The target is a RICIN domain-containing protein from an unclassified Streptomyces: MSGADVYAYALKNQNTNRCIDDSYGDGLHGVGCNGNAHQKFDFYHQSGDIWALRNQSTGRCIDDSYGDGLHGVGCNGNAHQQWEISYFSDGTSMFRNLSTNRCMDDSYGDGLHAVDCRYNNYQSFYFQ

The starting design is a 64-residue minibinder: MKEEEYRKIIREVVESGKPESYFQAKFILHVELRRNGFYDISKEEFDELLEEAVKLMEEKKKKR

Co-folded model of the target and the binder:
């Protein structure tokens, strides 16, 4: 039995229509949605609406820090890998990092990264 | 009415056994309503559906 609390969701950005993808070759990035394990995340409940997200292919957790930015790295349970999920009425969700207070964001100009939370479609994701 | 379909989805989610806590139910219900095409659910409607799901989860636990 897996240790995950919720299994196997891809995250598709509302602005770019790209999915979050992690691979050892390309790192954590936004790319066309393809349904494979590189784009599927298992969710581990921490507290309240706070979750850790582990990639099914790499086994890495989504992490944000000012030093390294938004990236995949070995799961360690600290605040850099803890994400508050806000659920919006249009069916999308926003992910805020508990350490940096930044949100996941995807755009064609800047790619997948973490920036100040803006409550816009660049920072809104569908679960797929 | 959409209400009947919402309640069917809630019952199916709870009966699956996947949600064991309020926050798991909140996550799963949010996702499953959207997967079934319900994109315009208000916060008030969602909160009512979630409350109903939690109640059903508690009833299921008592039968175990």
């Amino acid at each position: 039995m897996s240790g995950a609390d919720v299994y196997a969701y891809a995250l598709k950005n509302q602005n770019t229509n790209r999915c979050i993808d992690d691979s050892y070759g390309d790192g954590l990035h936004g790319v066309g949605c393809n349904g494979n394990a590189h784009q599927k995340f298992d969710f581990y409940h921490q507290s309240g609406d706070i979750w850790a997200l582990r990639n099914q292919s790499t086994g890495r957790c989504i992490d944000d820090s000012y030093g390294d930015g938004l990236h995949g790295v070995g799961c360690n349970g600290n605040a850099h890998q803890q994400w508050e999920i806000s659920y919006f009425s249009d069916g999308t969700s926003m992910f805020r990092n508990l350490s940096t207070n930044r949100c996941m964001d995807d755009s064609y100009g800047d790619g997948l990264h973490a920036v100040d939370c803006r409550y816009n479609n660049y920072q809104s994701f569908y679960f797929q | 009415m959409k209400e009947e379909e919402y309640r069917k989805i809630i019952r199916e989610v709870v009966e699956s056994g996947k949600p064991e806590s309020y926050f798991q139910a909140k996550f799963i219900l949010h996702v499953e309503l959207r997967r079934n095409g319900f994109y315009d659910i208000s916060k008030e409607e969602f909160d009512e559906l979630l409350e109903e799901a939690v109640k059903l989860m508690e009833e299921k636990k008592k039968k175990r």

The binder's second helix lies across a site formed by the target's strands and loops. The strands offer mostly hydrophobic side chains, including Tyr9, Phe43, Trp51, Ile85, Tyr87 and Phe127, flanked by loops carrying Asp49 and Asp90. Every structure and outcome here is a prediction, with no laboratory measurement behind it. Each mutant is built on the best design so far, called the working design, and compared with it.

In which direction does p.Phe23Leu push predicted binding? Sharply downward. Binder Phe23, on the second helix, rests against the target's His45, Gly48 and Asp49. With leucine, the complex cannot be modelled reliably. A flat ring may cover this patch better than a branched side chain does.

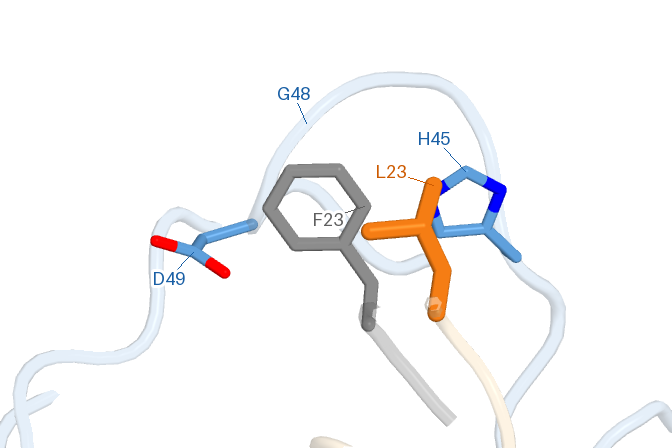
Close-up of p.Phe23Leu with target His45, Gly48 and Asp49, showing the old side chain in gray, the new in orange and target residues in blue. In every panel, a dashed line is a polar contact in that particular model; a bond that most other predictions lack is treated as absent in the text.

Is the p.His30Ser mutant predicted to bind more strongly or more weakly? Neither; about equally. Binder His30, further along the helix, touches target Tyr87, Gly91 and Phe127, while the smaller serine reaches only Tyr87. New hydrogen bonds from binder Gln24 and Arg34 to the target's backbone may compensate. The working design keeps histidine.

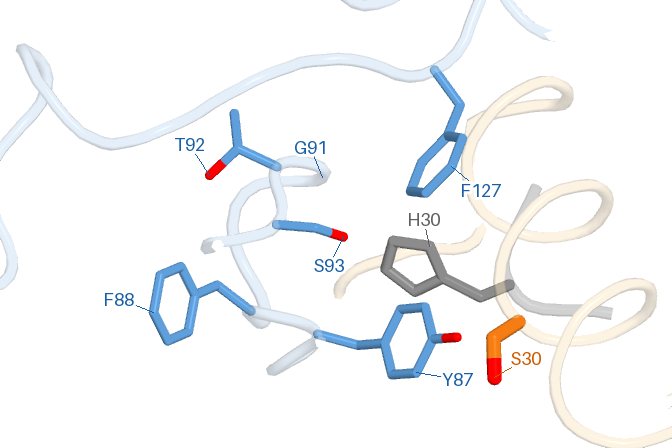
Close-up of p.His30Ser with target Tyr87, Gly91, Ser93 and Phe127.

Does p.Phe23Thr retain, exceed or fall short of the working design's predicted binding? It falls short, and its placement on the target is uncertain. Small, polar threonine probably cannot replace the ring's coverage of target His45, Gly48 and Asp49.

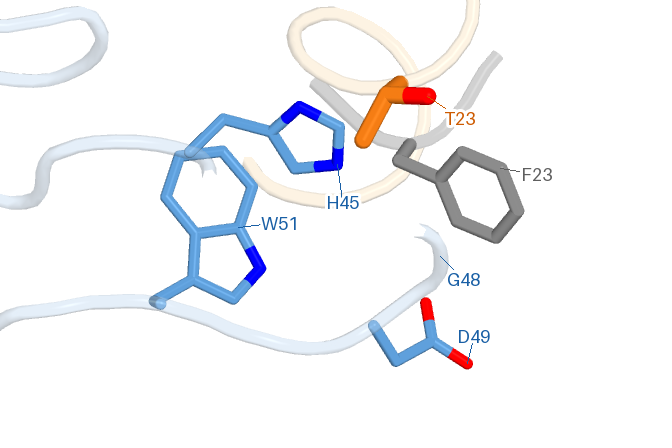
Close-up of p.Phe23Thr with target His45, Gly48, Asp49 and Trp51.

Is p.Phe23Ile/p.Tyr39Trp enhancing, neutral or detrimental to predicted affinity? Detrimental. The binder loses its ring at position 23 and enlarges loop residue Tyr39, which only grazed target Ser89 and Asp90. No dependable binding geometry emerges. Either mutation could be responsible, though the result resembles those of the other Phe23 replacements.

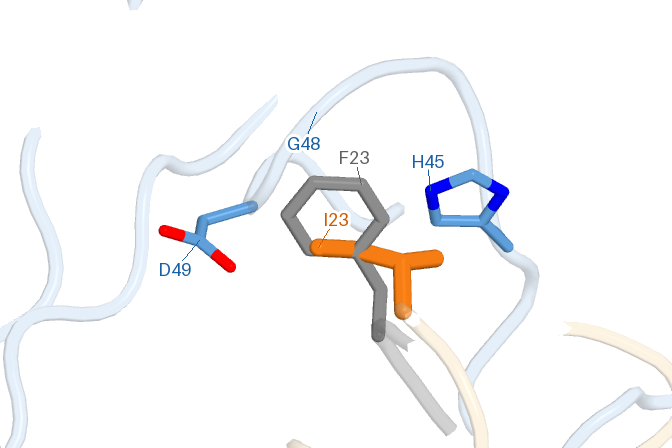
Close-up of p.Phe23Ile with target His45, Gly48 and Asp49.

True or false: p.Phe23Trp/p.Phe27Tyr strengthens predicted binding? False; it weakens it, leaving no trustworthy model of the complex. Binder Phe27 sits mid-helix among target Val6, Tyr9, Phe43, Trp51, Ile85 and Phe127. A hydroxyl may be costly to bury there, or tryptophan may be too bulky at position 23; the pair cannot distinguish these explanations.

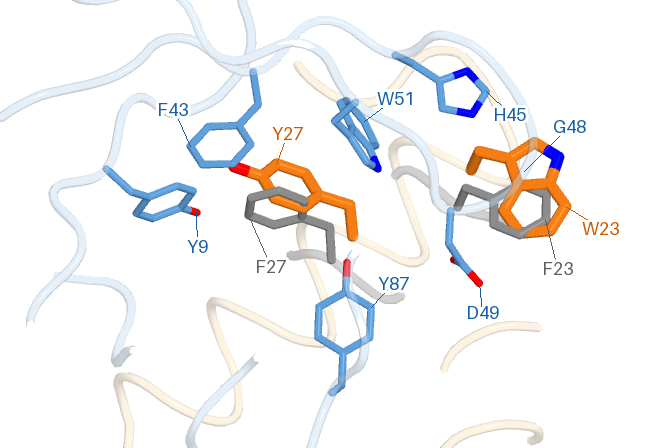
Close-up of p.Phe23Trp/p.Phe27Tyr with target Tyr9, Phe43, His45, Asp49, Trp51 and Tyr87.

True or false: p.Arg35Leu costs the binder some predicted binding? False; it gains. Late in the second helix, binder Arg35 leans on target Tyr9. Leucine keeps that contact and adds Gln128, plausibly suiting the aromatic surface better because it brings no charge. Binder Gln24 also picks up target His45 while losing a hydrogen bond to Asp5, and binder Phe27 reaches target Tyr87. This mutant becomes the working design.

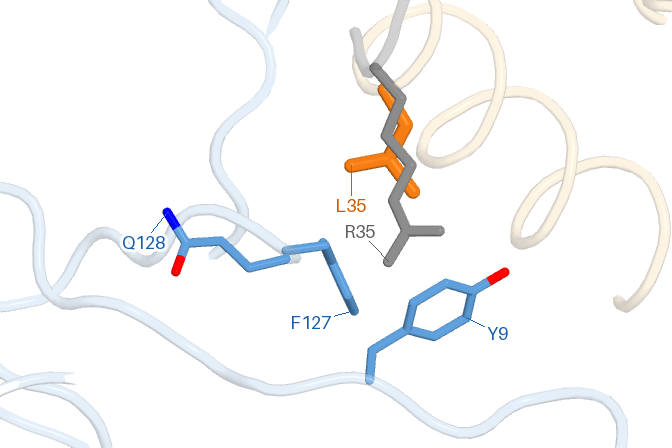
Close-up of p.Arg35Leu with target Tyr9, Phe127 and Gln128.

Which way does p.Phe23Tyr move predicted binding? Downward. Tyrosine keeps the ring's contacts with target Gly48 and Asp49 and also reaches His45. Elsewhere, though, binder His30 loses target Phe127, and binder Arg34 loses its hydrogen bond to the target's Ser89 backbone. The extra hydroxyl may nudge the helix out of place, so an aromatic ring alone seems insufficient.

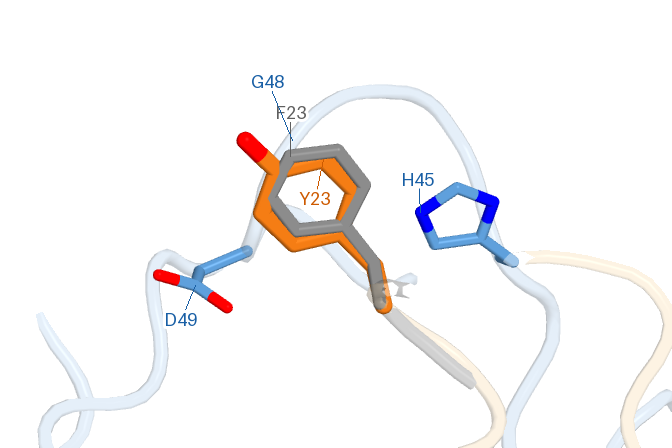
Close-up of p.Phe23Tyr with target His45, Gly48 and Asp49.

Which word fits the predicted binding of p.Glu5Tyr/p.Phe46His, stronger or weaker? Weaker, by a wide margin. These positions lie on the binder's first and third helices, and neither makes lasting contact with the target before or after mutation. The contacts offer no explanation, though a disturbed binder fold is possible.

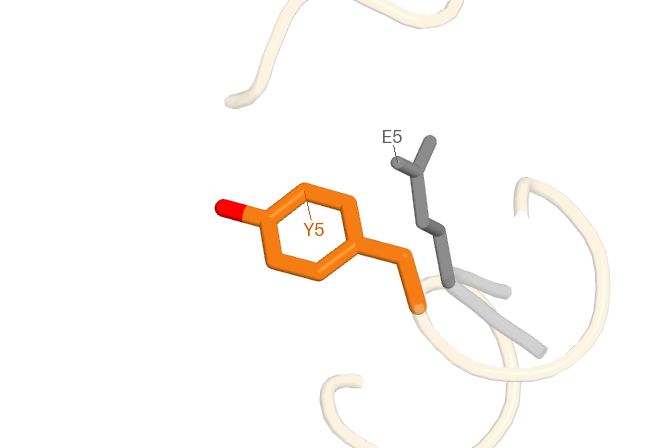
Close-up of p.Glu5Tyr, with no target residue near enough to draw.

Does p.Arg34Ala/p.Lys62Arg match, exceed or fall short of the working design in predicted binding? It exceeds it. Alanine at binder position 34 gives up arginine's hydrogen bond to the target's Ser89 backbone but still meets Gly91, and binder His30 gains a hydrogen bond to the target's Thr92 backbone. A small side chain may let the helix settle closer. Position 62, on the third helix, stays clear of the target, but neither mutation can be credited alone. Both enter the working design.

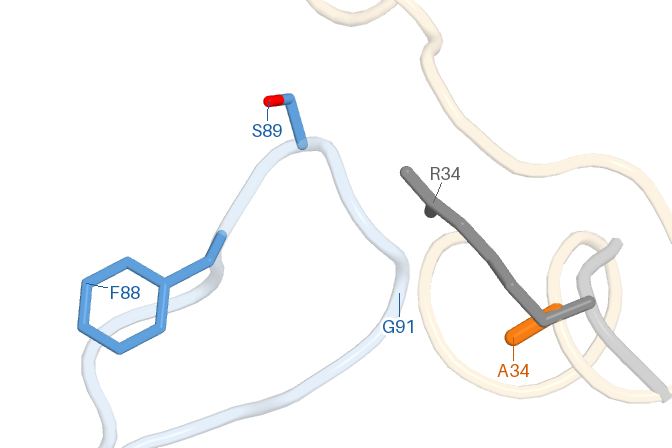
Close-up of p.Arg34Ala with target Phe88, Ser89 and Gly91.

How should the predicted effect of p.Ala34Lys/p.Tyr39His be classified: enhancing, neutral or detrimental? Strongly detrimental, with no reliable docking. Binder Ala34 had rested on target Gly91, and binder Tyr39 on target Asp90. Lysine might crowd that loop, but the similarly long arginine was accommodated earlier, so the loss may equally come from histidine or from the combination.

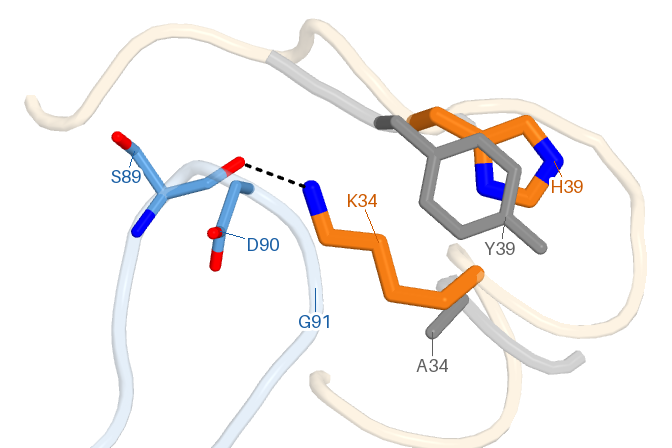
Close-up of p.Ala34Lys/p.Tyr39His with target Ser89, Asp90 and Gly91.

True or false: p.Ile28Thr/p.Leu35Arg is predicted to tighten binding? False; binding loosens. On the second helix, binder Ile28 sits against target Tyr7, which threonine only brushes. Arg35 rests on target Tyr9, where leucine lightly touched Tyr9, Phe127 and Gln128. Both mutations make the binder more polar beside aromatic residues, and a new hydrogen bond from binder Glu32 to target Tyr9 apparently does not compensate.

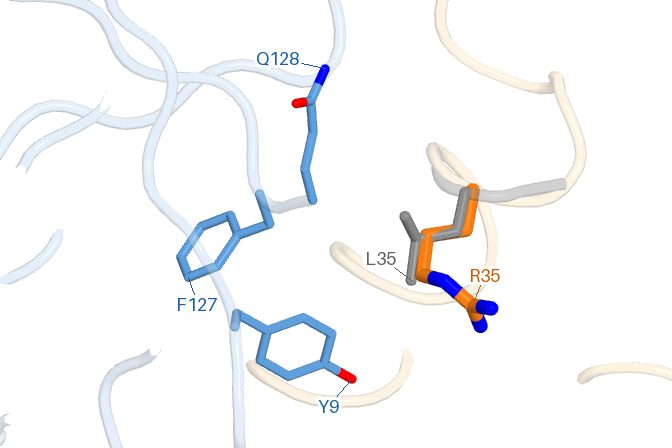
Close-up of p.Leu35Arg with target Tyr9, Phe127 and Gln128.

True or false: p.His30Arg sacrifices some predicted binding? True. In the current working design, binder His30 touches target Tyr87 and Gly91 and hydrogen-bonds to Ser93 and the backbones of Gly91 and Thr92. Arginine keeps only Tyr87, and binder Gln24 loses target His45 and Trp51. Serine was tolerated before this network formed, so the loss may reflect broken hydrogen bonds, arginine's length and charge, or both.

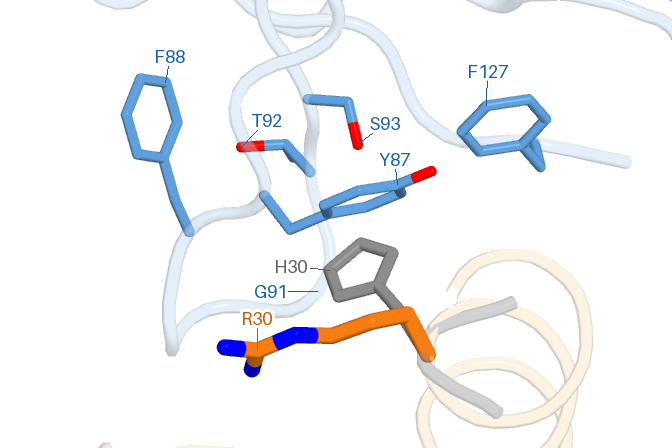
Close-up of p.His30Arg with target Tyr87, Gly91, Thr92 and Ser93.

In which direction does p.Ile28Phe/p.Tyr39Asn shift predicted binding? Upward. Binder position 28 trades its contact with target Tyr7 for glancing ones with Tyr9 and Trp51, while Asn39 meets target Asp90 as tyrosine did. A compact polar residue may suit that loop, but these modest differences do not clearly explain the gain or show which mutation supplies it. Both join the working design.

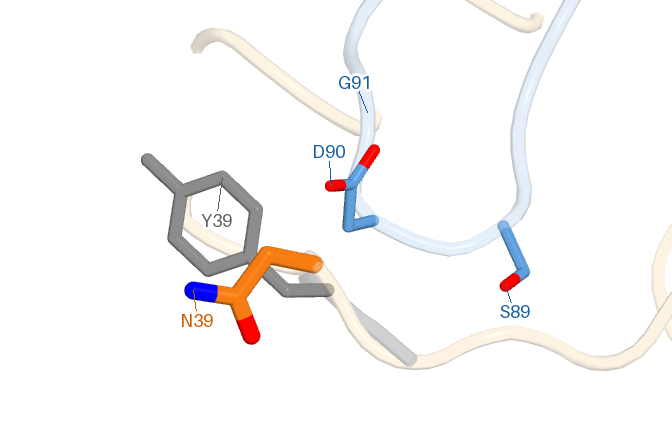
Close-up of p.Tyr39Asn with target Ser89, Asp90 and Gly91.

Stronger or weaker: how is the p.Phe46His mutant predicted to bind? Much more weakly. Binder position 46 still makes no lasting target contact, yet binder Asp40 and Ile41 lose their backbone hydrogen bonds with target Ser89, and binder His30 loses its bond to target Thr92. Phe46 probably supports the fold that positions these residues. This mutation could also account for the earlier p.Glu5Tyr/p.Phe46His result.

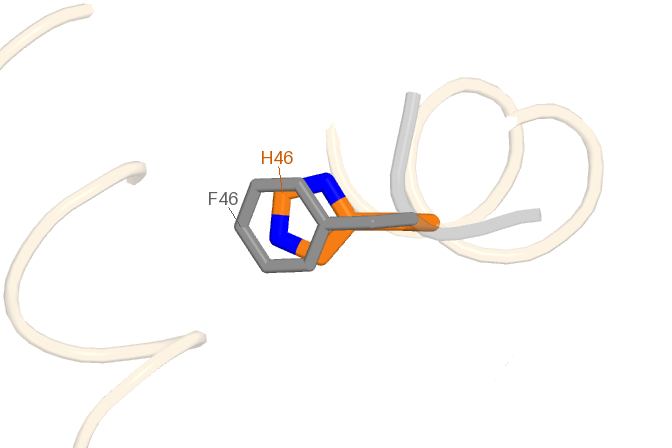
Close-up of p.Phe46His, with no target residue near enough to draw.

Does p.Lys26Phe retain, exceed or fall short of the working design's predicted binding? It falls far short, and the mutant finds no convincing position on the target. Binder Lys26, on the second helix, forms a salt bridge with target Asp49 and lies against Tyr87. Phenylalanine cannot pair with the acid, a likely reason for the loss.

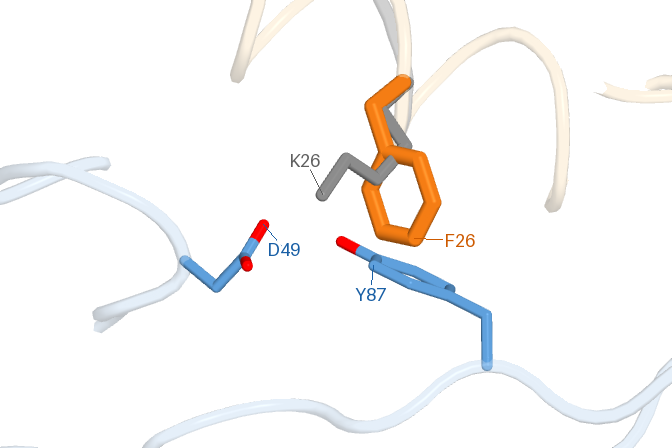
Close-up of p.Lys26Phe, laid onto the earlier design's pose, with target Asp49 and Tyr87.

Is the predicted effect of p.Leu35Gln/p.Phe38Ile enhancing, neutral or detrimental? Detrimental. Binder Leu35 nestles against target Tyr9 and Gln128, whereas glutamine only skims Tyr9 and Phe127. This fits a preference for a nonpolar residue at position 35. Loop position 38 has no persistent target contact in either form but could contribute indirectly.

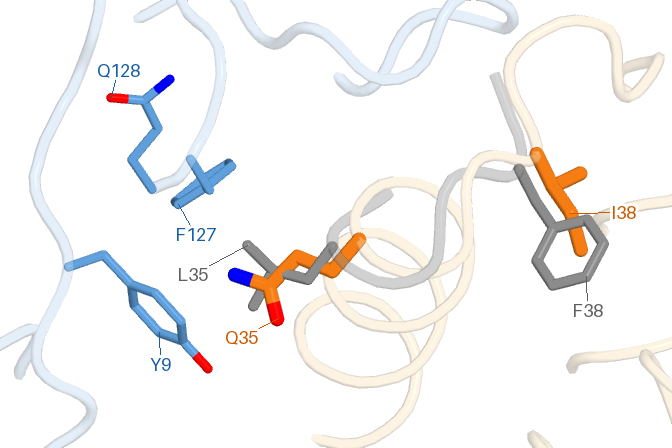
Close-up of p.Leu35Gln/p.Phe38Ile with target Tyr9, Phe127 and Gln128.

The best design overall carries p.Ile28Phe/p.Arg34Ala/p.Arg35Leu/p.Tyr39Asn/p.Lys62Arg. It is predicted to bind far better than the starting design, through a confidently modelled interface: MKEEEYRKIIREVVESGKPESYFQAKFFLHVELALNGFNDISKEEFDELLEEAVKLMEEKKRKR

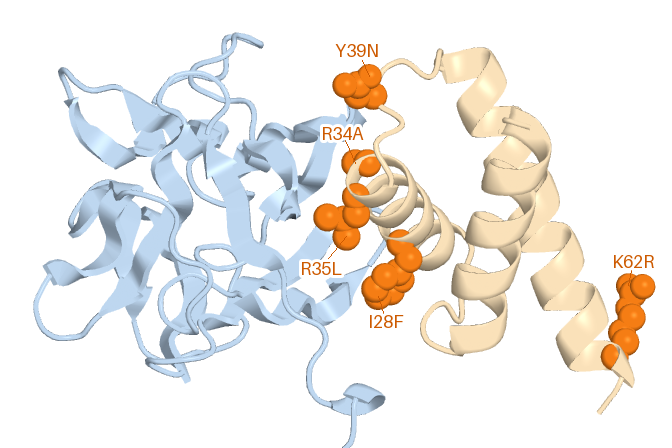
The whole final complex, with the target pale blue, the binder pale orange and side chains that differ from the start as orange spheres.

Against this target, the predictions favor a binder helix with a hydrophobic center and well-placed polar partners at its edges. Binder Phe27 and Val31 cover the target's aromatic strands, Phe23 rests on target Gly48 and Asp49, and nonpolar Leu35 meets target Tyr9 and Gln128. Positively charged binder Lys26 pairs with target Asp49, while binder His30 hydrogen-bonds along target Gly91 to Ser93 and the backbone of binder Asp40 and Ile41 bonds with target Ser89. In the binder, small Ala34, aromatic Phe28 and polar Asn39 are also favored, though each arrived with a second mutation. The predictions argue against replacing binder Phe23, even with tyrosine, trading the charge at 26 for a ring, placing arginine at 30 or 35, and putting histidine in place of Phe46, which matters despite lying off the interface.